# Substitutions in a nanobody against a cyanobacterial coiled-coil protein

The surface covered by the nanobody was made of two helical stretches and the short loop between them, where charged and polar side chains lay alongside small and hydrophobic ones. It belonged to a coiled coil domain-containing protein from Cyanophyceae, and the sequence used may be a single domain of that protein.

Target sequence: MSDRLTYQGEMETKLQQLGAQLDQLKAKADQAGEDVKADIEAKIEALKTKRDEITQQLAALKEAGDDAWESLKAGFQSAWDELSKAFEEAASKFKGE

Starting nanobody: QVQLQESGGGLVQAGDSLRLSCAASGRNFKVIMMGWFRQAPGKEREFVAASGYLNQYADSVKGRFTISRNNAKNTVYLQMNSLKPEDTAVYYCVAFIREPDPDTGGKVVRSYWGQGTQVTVSS

All structures and binding changes here were computed from predicted interfaces, and none was measured. Residues are numbered sequentially along each chain, without an antibody numbering scheme. Each round was compared with the parent sequence, the best design up to that point.

## Round 1: V109W

Val109, in the binder's CDR3, formed backbone-to-backbone hydrogen bonds with target Glu63 and Gly65 and rested against Glu63 and Leu72. The binder with V109W was predicted to underperform the parent sequence by a wide margin. No reliable binding arrangement emerged, so new contacts could not be assigned. The bulky indole may not fit where the two backbones approach so closely.

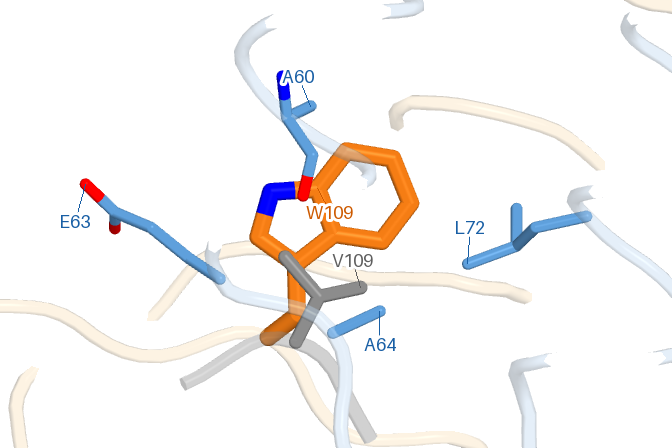
V109W near target Ala60, Glu63, Ala64 and Leu72, with the old side chain in gray, the new one in orange and target residues in blue. In every panel, a dashed line is a polar contact in that particular model; the description keeps to bonds found in a majority of the models.

## Round 2: S111G

The binder's Ser111, also in CDR3, hydrogen-bonded to target Asp67 through both backbone and side chain, and touched Ala68. S111G greatly weakened predicted binding, and the placement of the nanobody became uncertain. Glycine removes the hydroxyl and makes the chain more flexible, either of which could loosen the hold on Asp67.

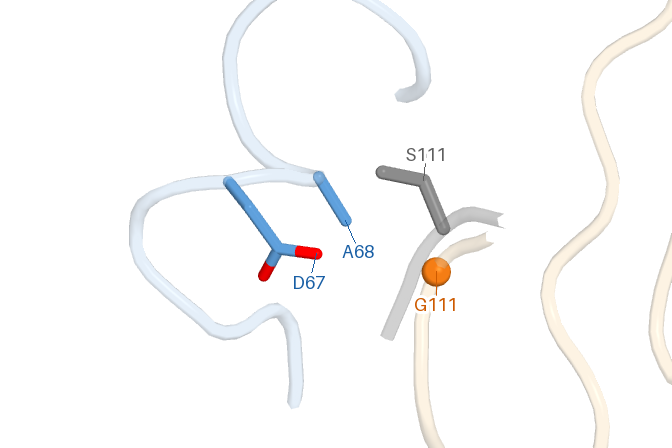
S111G laid onto the parent's pose, beside target Asp67 and Ala68.

## Round 3: Y53V

Tyr53, in the binder's CDR2, lay across target Glu53, Gln56 and Gln57. With Y53V included, the binder was expected to fall behind the parent sequence. Its modelled position was too uncertain to read contacts from. A broad ring with a hydroxyl may suit this polar helix face better than a short aliphatic side chain.

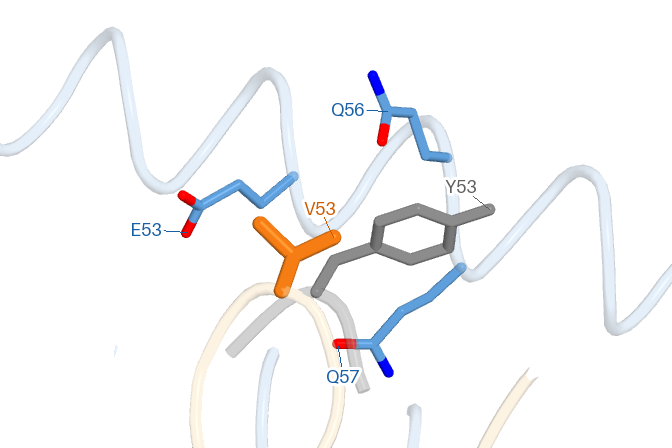
Y53V overlaid on the parent's pose, with target Glu53, Gln56 and Gln57.

## Round 4: V109L

This substitution returned to the binder's Val109, which paired with the backbone of target Glu63 and Gly65 and touched Leu72. Following V109L, computed binding was sharply reduced, with no dependable pose. Leucine is hydrophobic and only one carbon larger, so the site probably demanded a particular shape. Valine's branching at the beta carbon also favors an extended backbone, which may have supported the pairing.

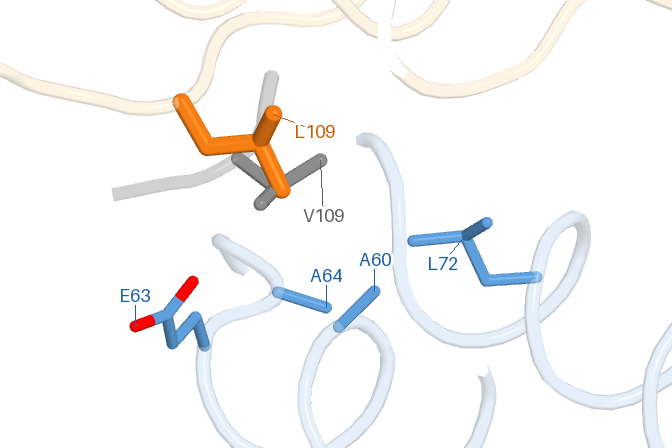
V109L superimposed on the parent's pose, near target Ala60, Glu63, Ala64 and Leu72.

## Round 5: A58V

Ala58, in the binder's CDR2, only grazed target Ser78. Once A58V was introduced, the predicted interaction stayed about the same. Val58 made no consistent contact with the target, which suggested a peripheral position. Binder Tyr53 lost its contact with target Glu53, and binder Leu54 its contact with Ile54, at no evident cost. The substitution was not carried forward.

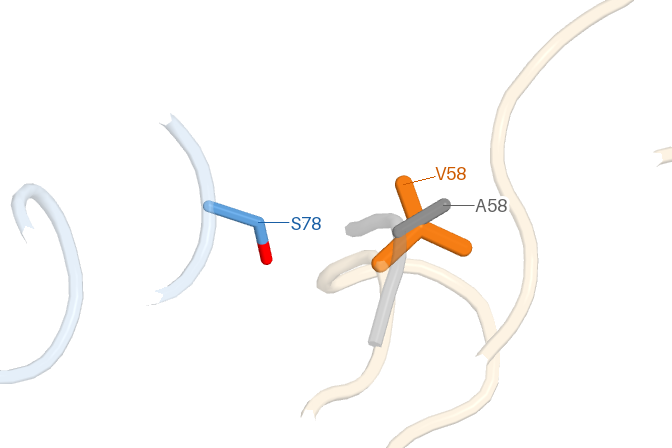
A58V beside target Ser78.

## Round 6: F96H

Phe96, at the base of the binder's CDR3, sat against target Ala68, Ser71 and Leu72. The binder with F96H was predicted to outbind the parent sequence by a large margin. His96 stayed against Ser71 and Leu72 but no longer reached Ala68. Binder Ser111 gained a hydrogen bond to target Ser71 and gave up its side-chain bonds to Asp67, while keeping the one from its own backbone.

A smaller, more polar ring may have suited a patch that mixes a serine with a leucine, and may have let Ser111 reorient. F96H became part of the parent sequence.

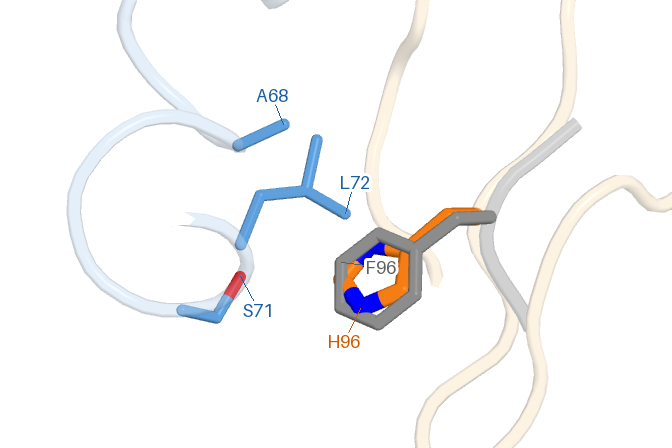
F96H against target Ala68, Ser71 and Leu72.

## Round 7: H96N

The binder's newly installed His96 touched target Ser71 and Leu72. H96N strongly weakened binding in the prediction and left no well-defined complex. Asparagine can mimic some of histidine's hydrogen bonding but lacks its ring. Together with the phenylalanine comparison, this suggested that the site favored polarity combined with a flat ring to set against Leu72.

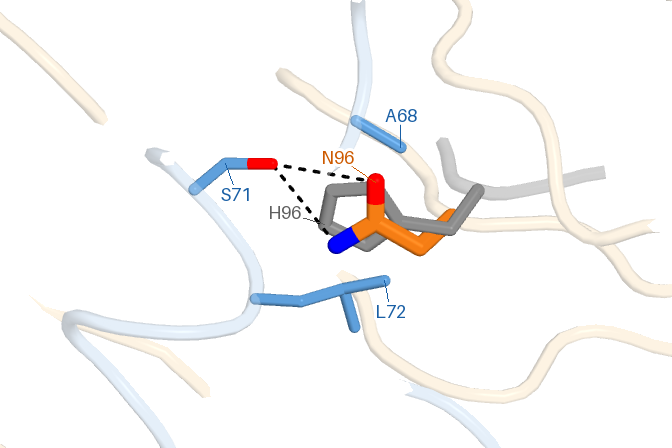
H96N with target Ala68, Ser71 and Leu72.

## Round 8: S111E

In this parent, binder Ser111 hydrogen-bonded to target Ser71, bonded through its backbone to Asp67, and touched Ala68. As long as S111E was included, the binder was expected to do far worse than the parent sequence.

Glu111 preserved those interactions and also pressed against Asp67. Farther away, binder Phe47 lost contact with target Ala74 and Gly75, and binder Gln56 lost its hydrogen bond to target Gln57. The longer side chain may have shifted the whole nanobody, and placing a carboxylate beside an aspartate probably added repulsion.

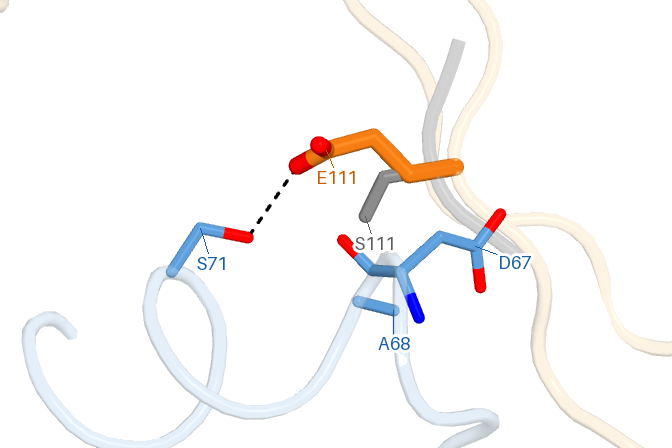
S111E beside target Asp67, Ala68 and Ser71.

## Round 9: Y53V

Y53V was tried again, now alongside His96, in a parent where binder Tyr53 contacted target Gln56 and Gln57. Following the substitution, predicted binding was again reduced. Val53 touched both glutamines and Glu53 as well, so the contacts alone did not explain the loss. Tyrosine's larger surface may have covered these residues more fully.

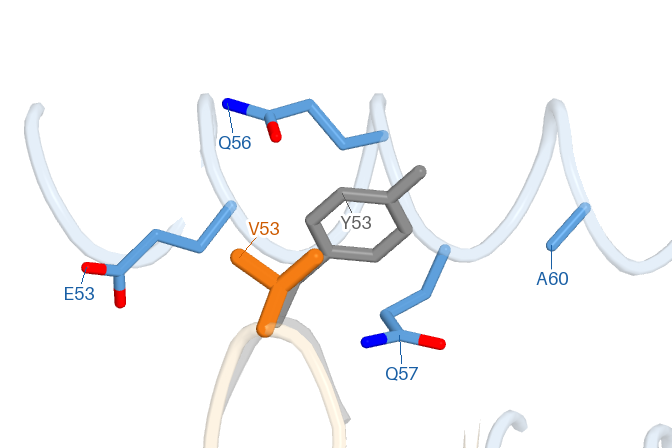
Y53V near target Glu53, Gln56, Gln57 and Ala60.

## Round 10: S111N

The binder's Ser111 linked target Asp67 and Ser71 by hydrogen bonds while touching Ala68. Once S111N was introduced, the modelled interaction weakened greatly, and no trustworthy pose remained. Asparagine is neutral and a capable hydrogen bonder, so charge could not be the whole problem at this position. Its amide may simply need more room than a hydroxyl.

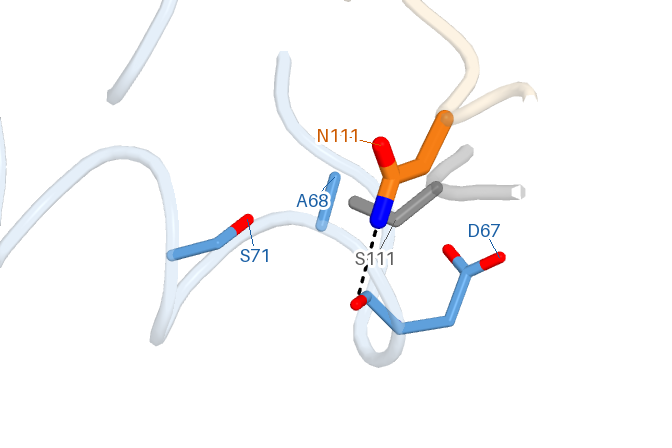
S111N with target Asp67, Ala68 and Ser71.

## Round 11: M33I

Met33, in the binder's CDR1, reached both target Gln57 and Leu72. The binder with M33I was predicted to underperform the parent sequence substantially. Ile33 still touched Gln57 but not Leu72, and the backbone of binder Ser111 lost its hydrogen bond to target Asp67. Methionine's long, flexible chain probably spanned the two helical stretches in a way that the shorter, branched isoleucine could not.

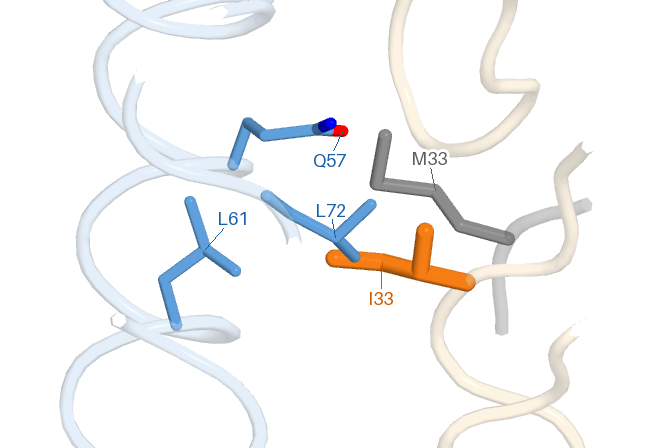
M33I near target Gln57, Leu61 and Leu72.

## Round 12: V109N

Binder Val109 still paired with the backbone of target Glu63 and Gly65, and still touched Leu72. V109N severely weakened computed binding, and the nanobody could not be placed with confidence. Asparagine is close to valine in size, but would bring a polar amide toward a leucine. Like tryptophan and leucine, it also lacks the beta branch, which may have been the common cause.

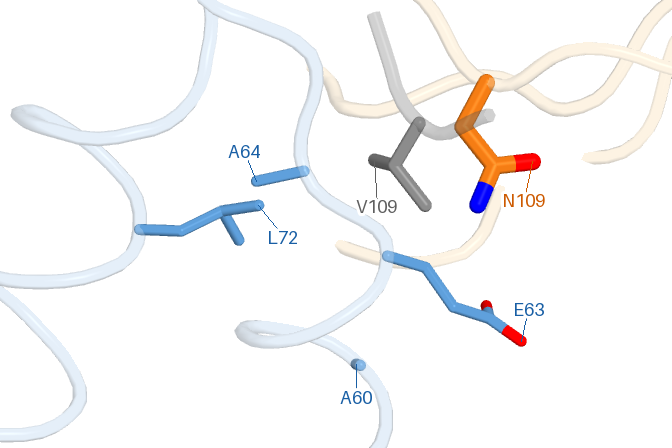
V109N laid onto the parent's pose, near target Ala60, Glu63, Ala64 and Leu72.

## Round 13: S111I

Binder Ser111, next to target Ala68 and hydrogen-bonded to Asp67 and Ser71, was changed to isoleucine. With S111I in place, the binder was expected to trail the parent sequence badly. No convincing arrangement was found. Isoleucine adds bulk and cannot hydrogen-bond through its side chain. The results for glycine, glutamate, asparagine and isoleucine all fit a site that needed both small size and a hydroxyl.

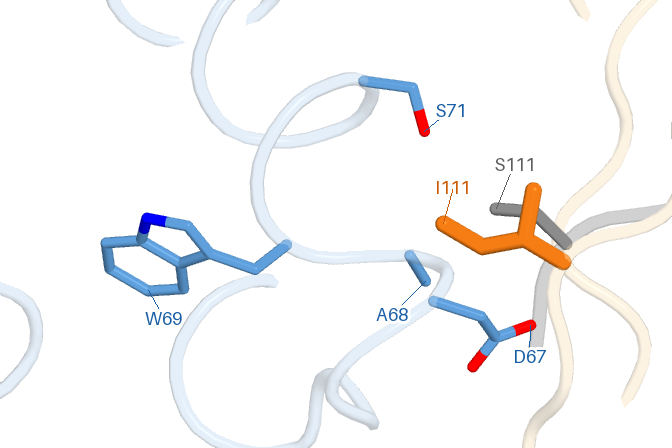
S111I overlaid on the parent's pose, with target Asp67, Ala68, Trp69 and Ser71.

## Round 14: V109L

V109L was repeated in the His96 parent, where binder Val109 had the same contacts with target Glu63, Gly65 and Leu72 as before. Following the substitution, predicted binding was once more greatly reduced, and the pose was unresolved. The apparent preference for valine's shape therefore held with either ring at binder position 96.

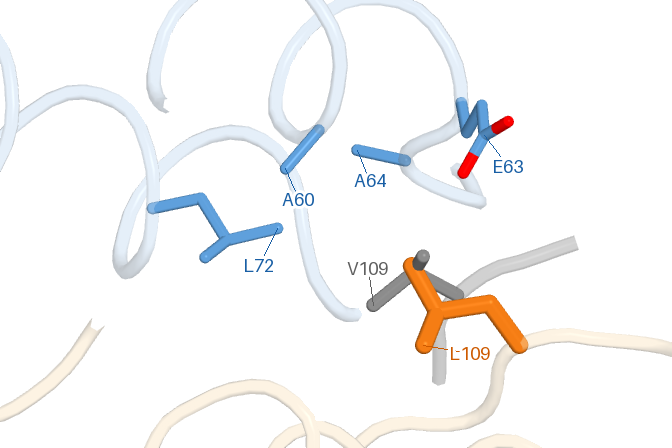
V109L superimposed on the parent's pose, beside target Ala60, Glu63, Ala64 and Leu72.

## Round 15: R98F

Arg98, in the binder's CDR3, lay against target Glu63 and formed a salt bridge with it. Once R98F was introduced, the predicted interaction weakened drastically, without a reliable pose to inspect. Phenylalanine cannot offset the carboxylate's charge, so losing the salt bridge was the likeliest cause, although a poor fit of the rigid ring could also have contributed.

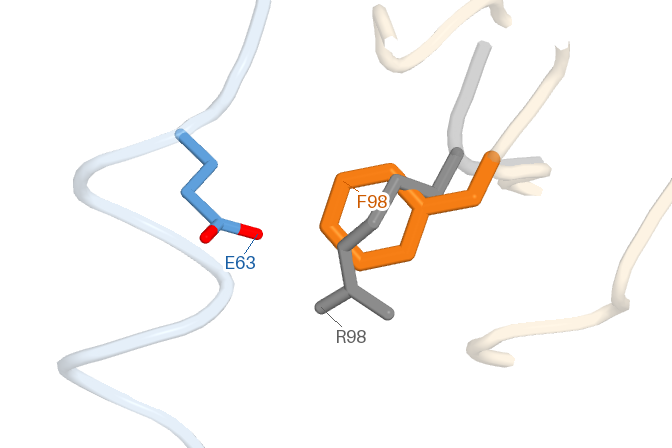
R98F beside target Glu63.

## Round 16: Q56N

The binder's Gln56, in CDR2, hydrogen-bonded to target Gln57 and touched Gly75 and Ala79. The binder with Q56N was predicted to outbind the parent sequence. Asn56 gave up the bond to Gln57 and instead hydrogen-bonded to Ser78 and the backbone of Gly75, while staying against Ala79. Target Glu82 gained a hydrogen bond from the backbone of binder Tyr57 and a salt bridge with binder Lys62, the latter also seen in the starting design.

Shortening the side chain by one carbon probably positioned the amide for these partners and let CDR2 settle along the helix. Q56N was carried forward.

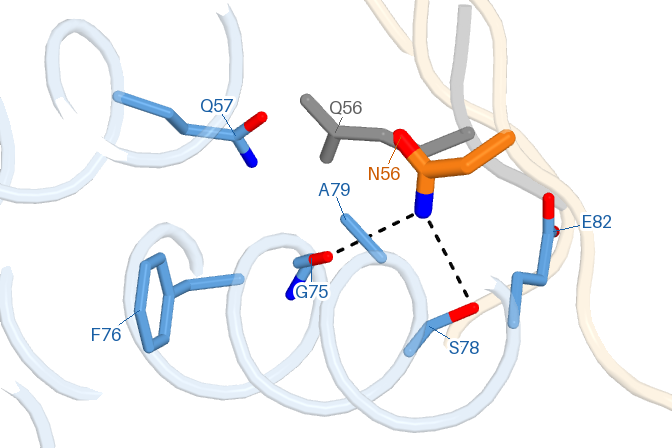
Q56N among target Gln57, Gly75, Phe76, Ser78, Ala79 and Glu82.

## The resulting design and what the target favored

The best design overall carried F96H/Q56N. It was predicted to bind far better than the starting nanobody, and its interface was modelled with confidence.

Final nanobody: QVQLQESGGGLVQAGDSLRLSCAASGRNFKVIMMGWFRQAPGKEREFVAASGYLNNYADSVKGRFTISRNNAKNTVYLQMNSLKPEDTAVYYCVAHIREPDPDTGGKVVRSYWGQGTQVTVSS

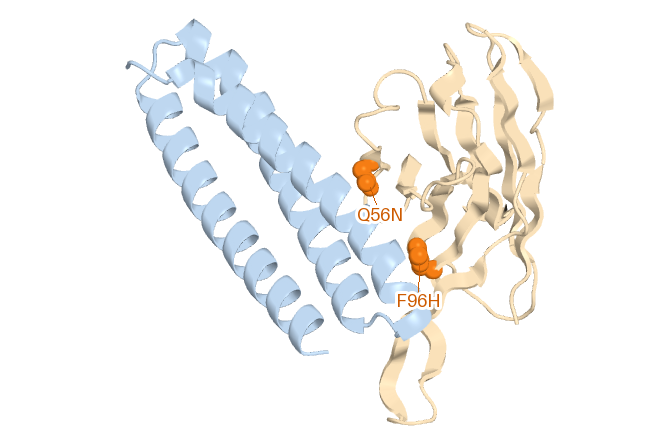
The whole final complex, with the target in pale blue, the binder in pale orange and the substituted side chains as orange spheres.

Around the target's loop and the helix following it, the predictions favored a closely fitted CDR3. Binder position 109 called for compact, beta-branched valine, with its backbone paired to target Glu63 and Gly65. Position 111 called for a small hydroxyl side chain beside target Asp67 and Ser71, and position 96 for a polar ring against Ser71 and Leu72. Positive charge was favored at binder position 98, opposite target Glu63.

Along the helices, the predictions favored long, flexible methionine at binder position 33, broad tyrosine at 53, and a short amide at 56 to reach target Gly75 and Ser78. Position 58 was indifferent to alanine or valine. The binder's Arg110 and Lys62 formed salt bridges with target Asp67 and Glu82, and its Phe37, Phe47, Leu54, Tyr57 and Trp113 also lined the interface, but none of these was varied.

The predictions argued against added bulk or polarity at binder position 109, enlarging or removing the side chain at 111, losing the ring at 96 or the charge at 98, and shorter branched residues at 33 or 53. Chemical similarity was no guarantee, since even leucine for valine was heavily penalized. Both predicted gains came from slightly smaller side chains that kept the original ring or amide character and were accompanied by new hydrogen bonds to the target.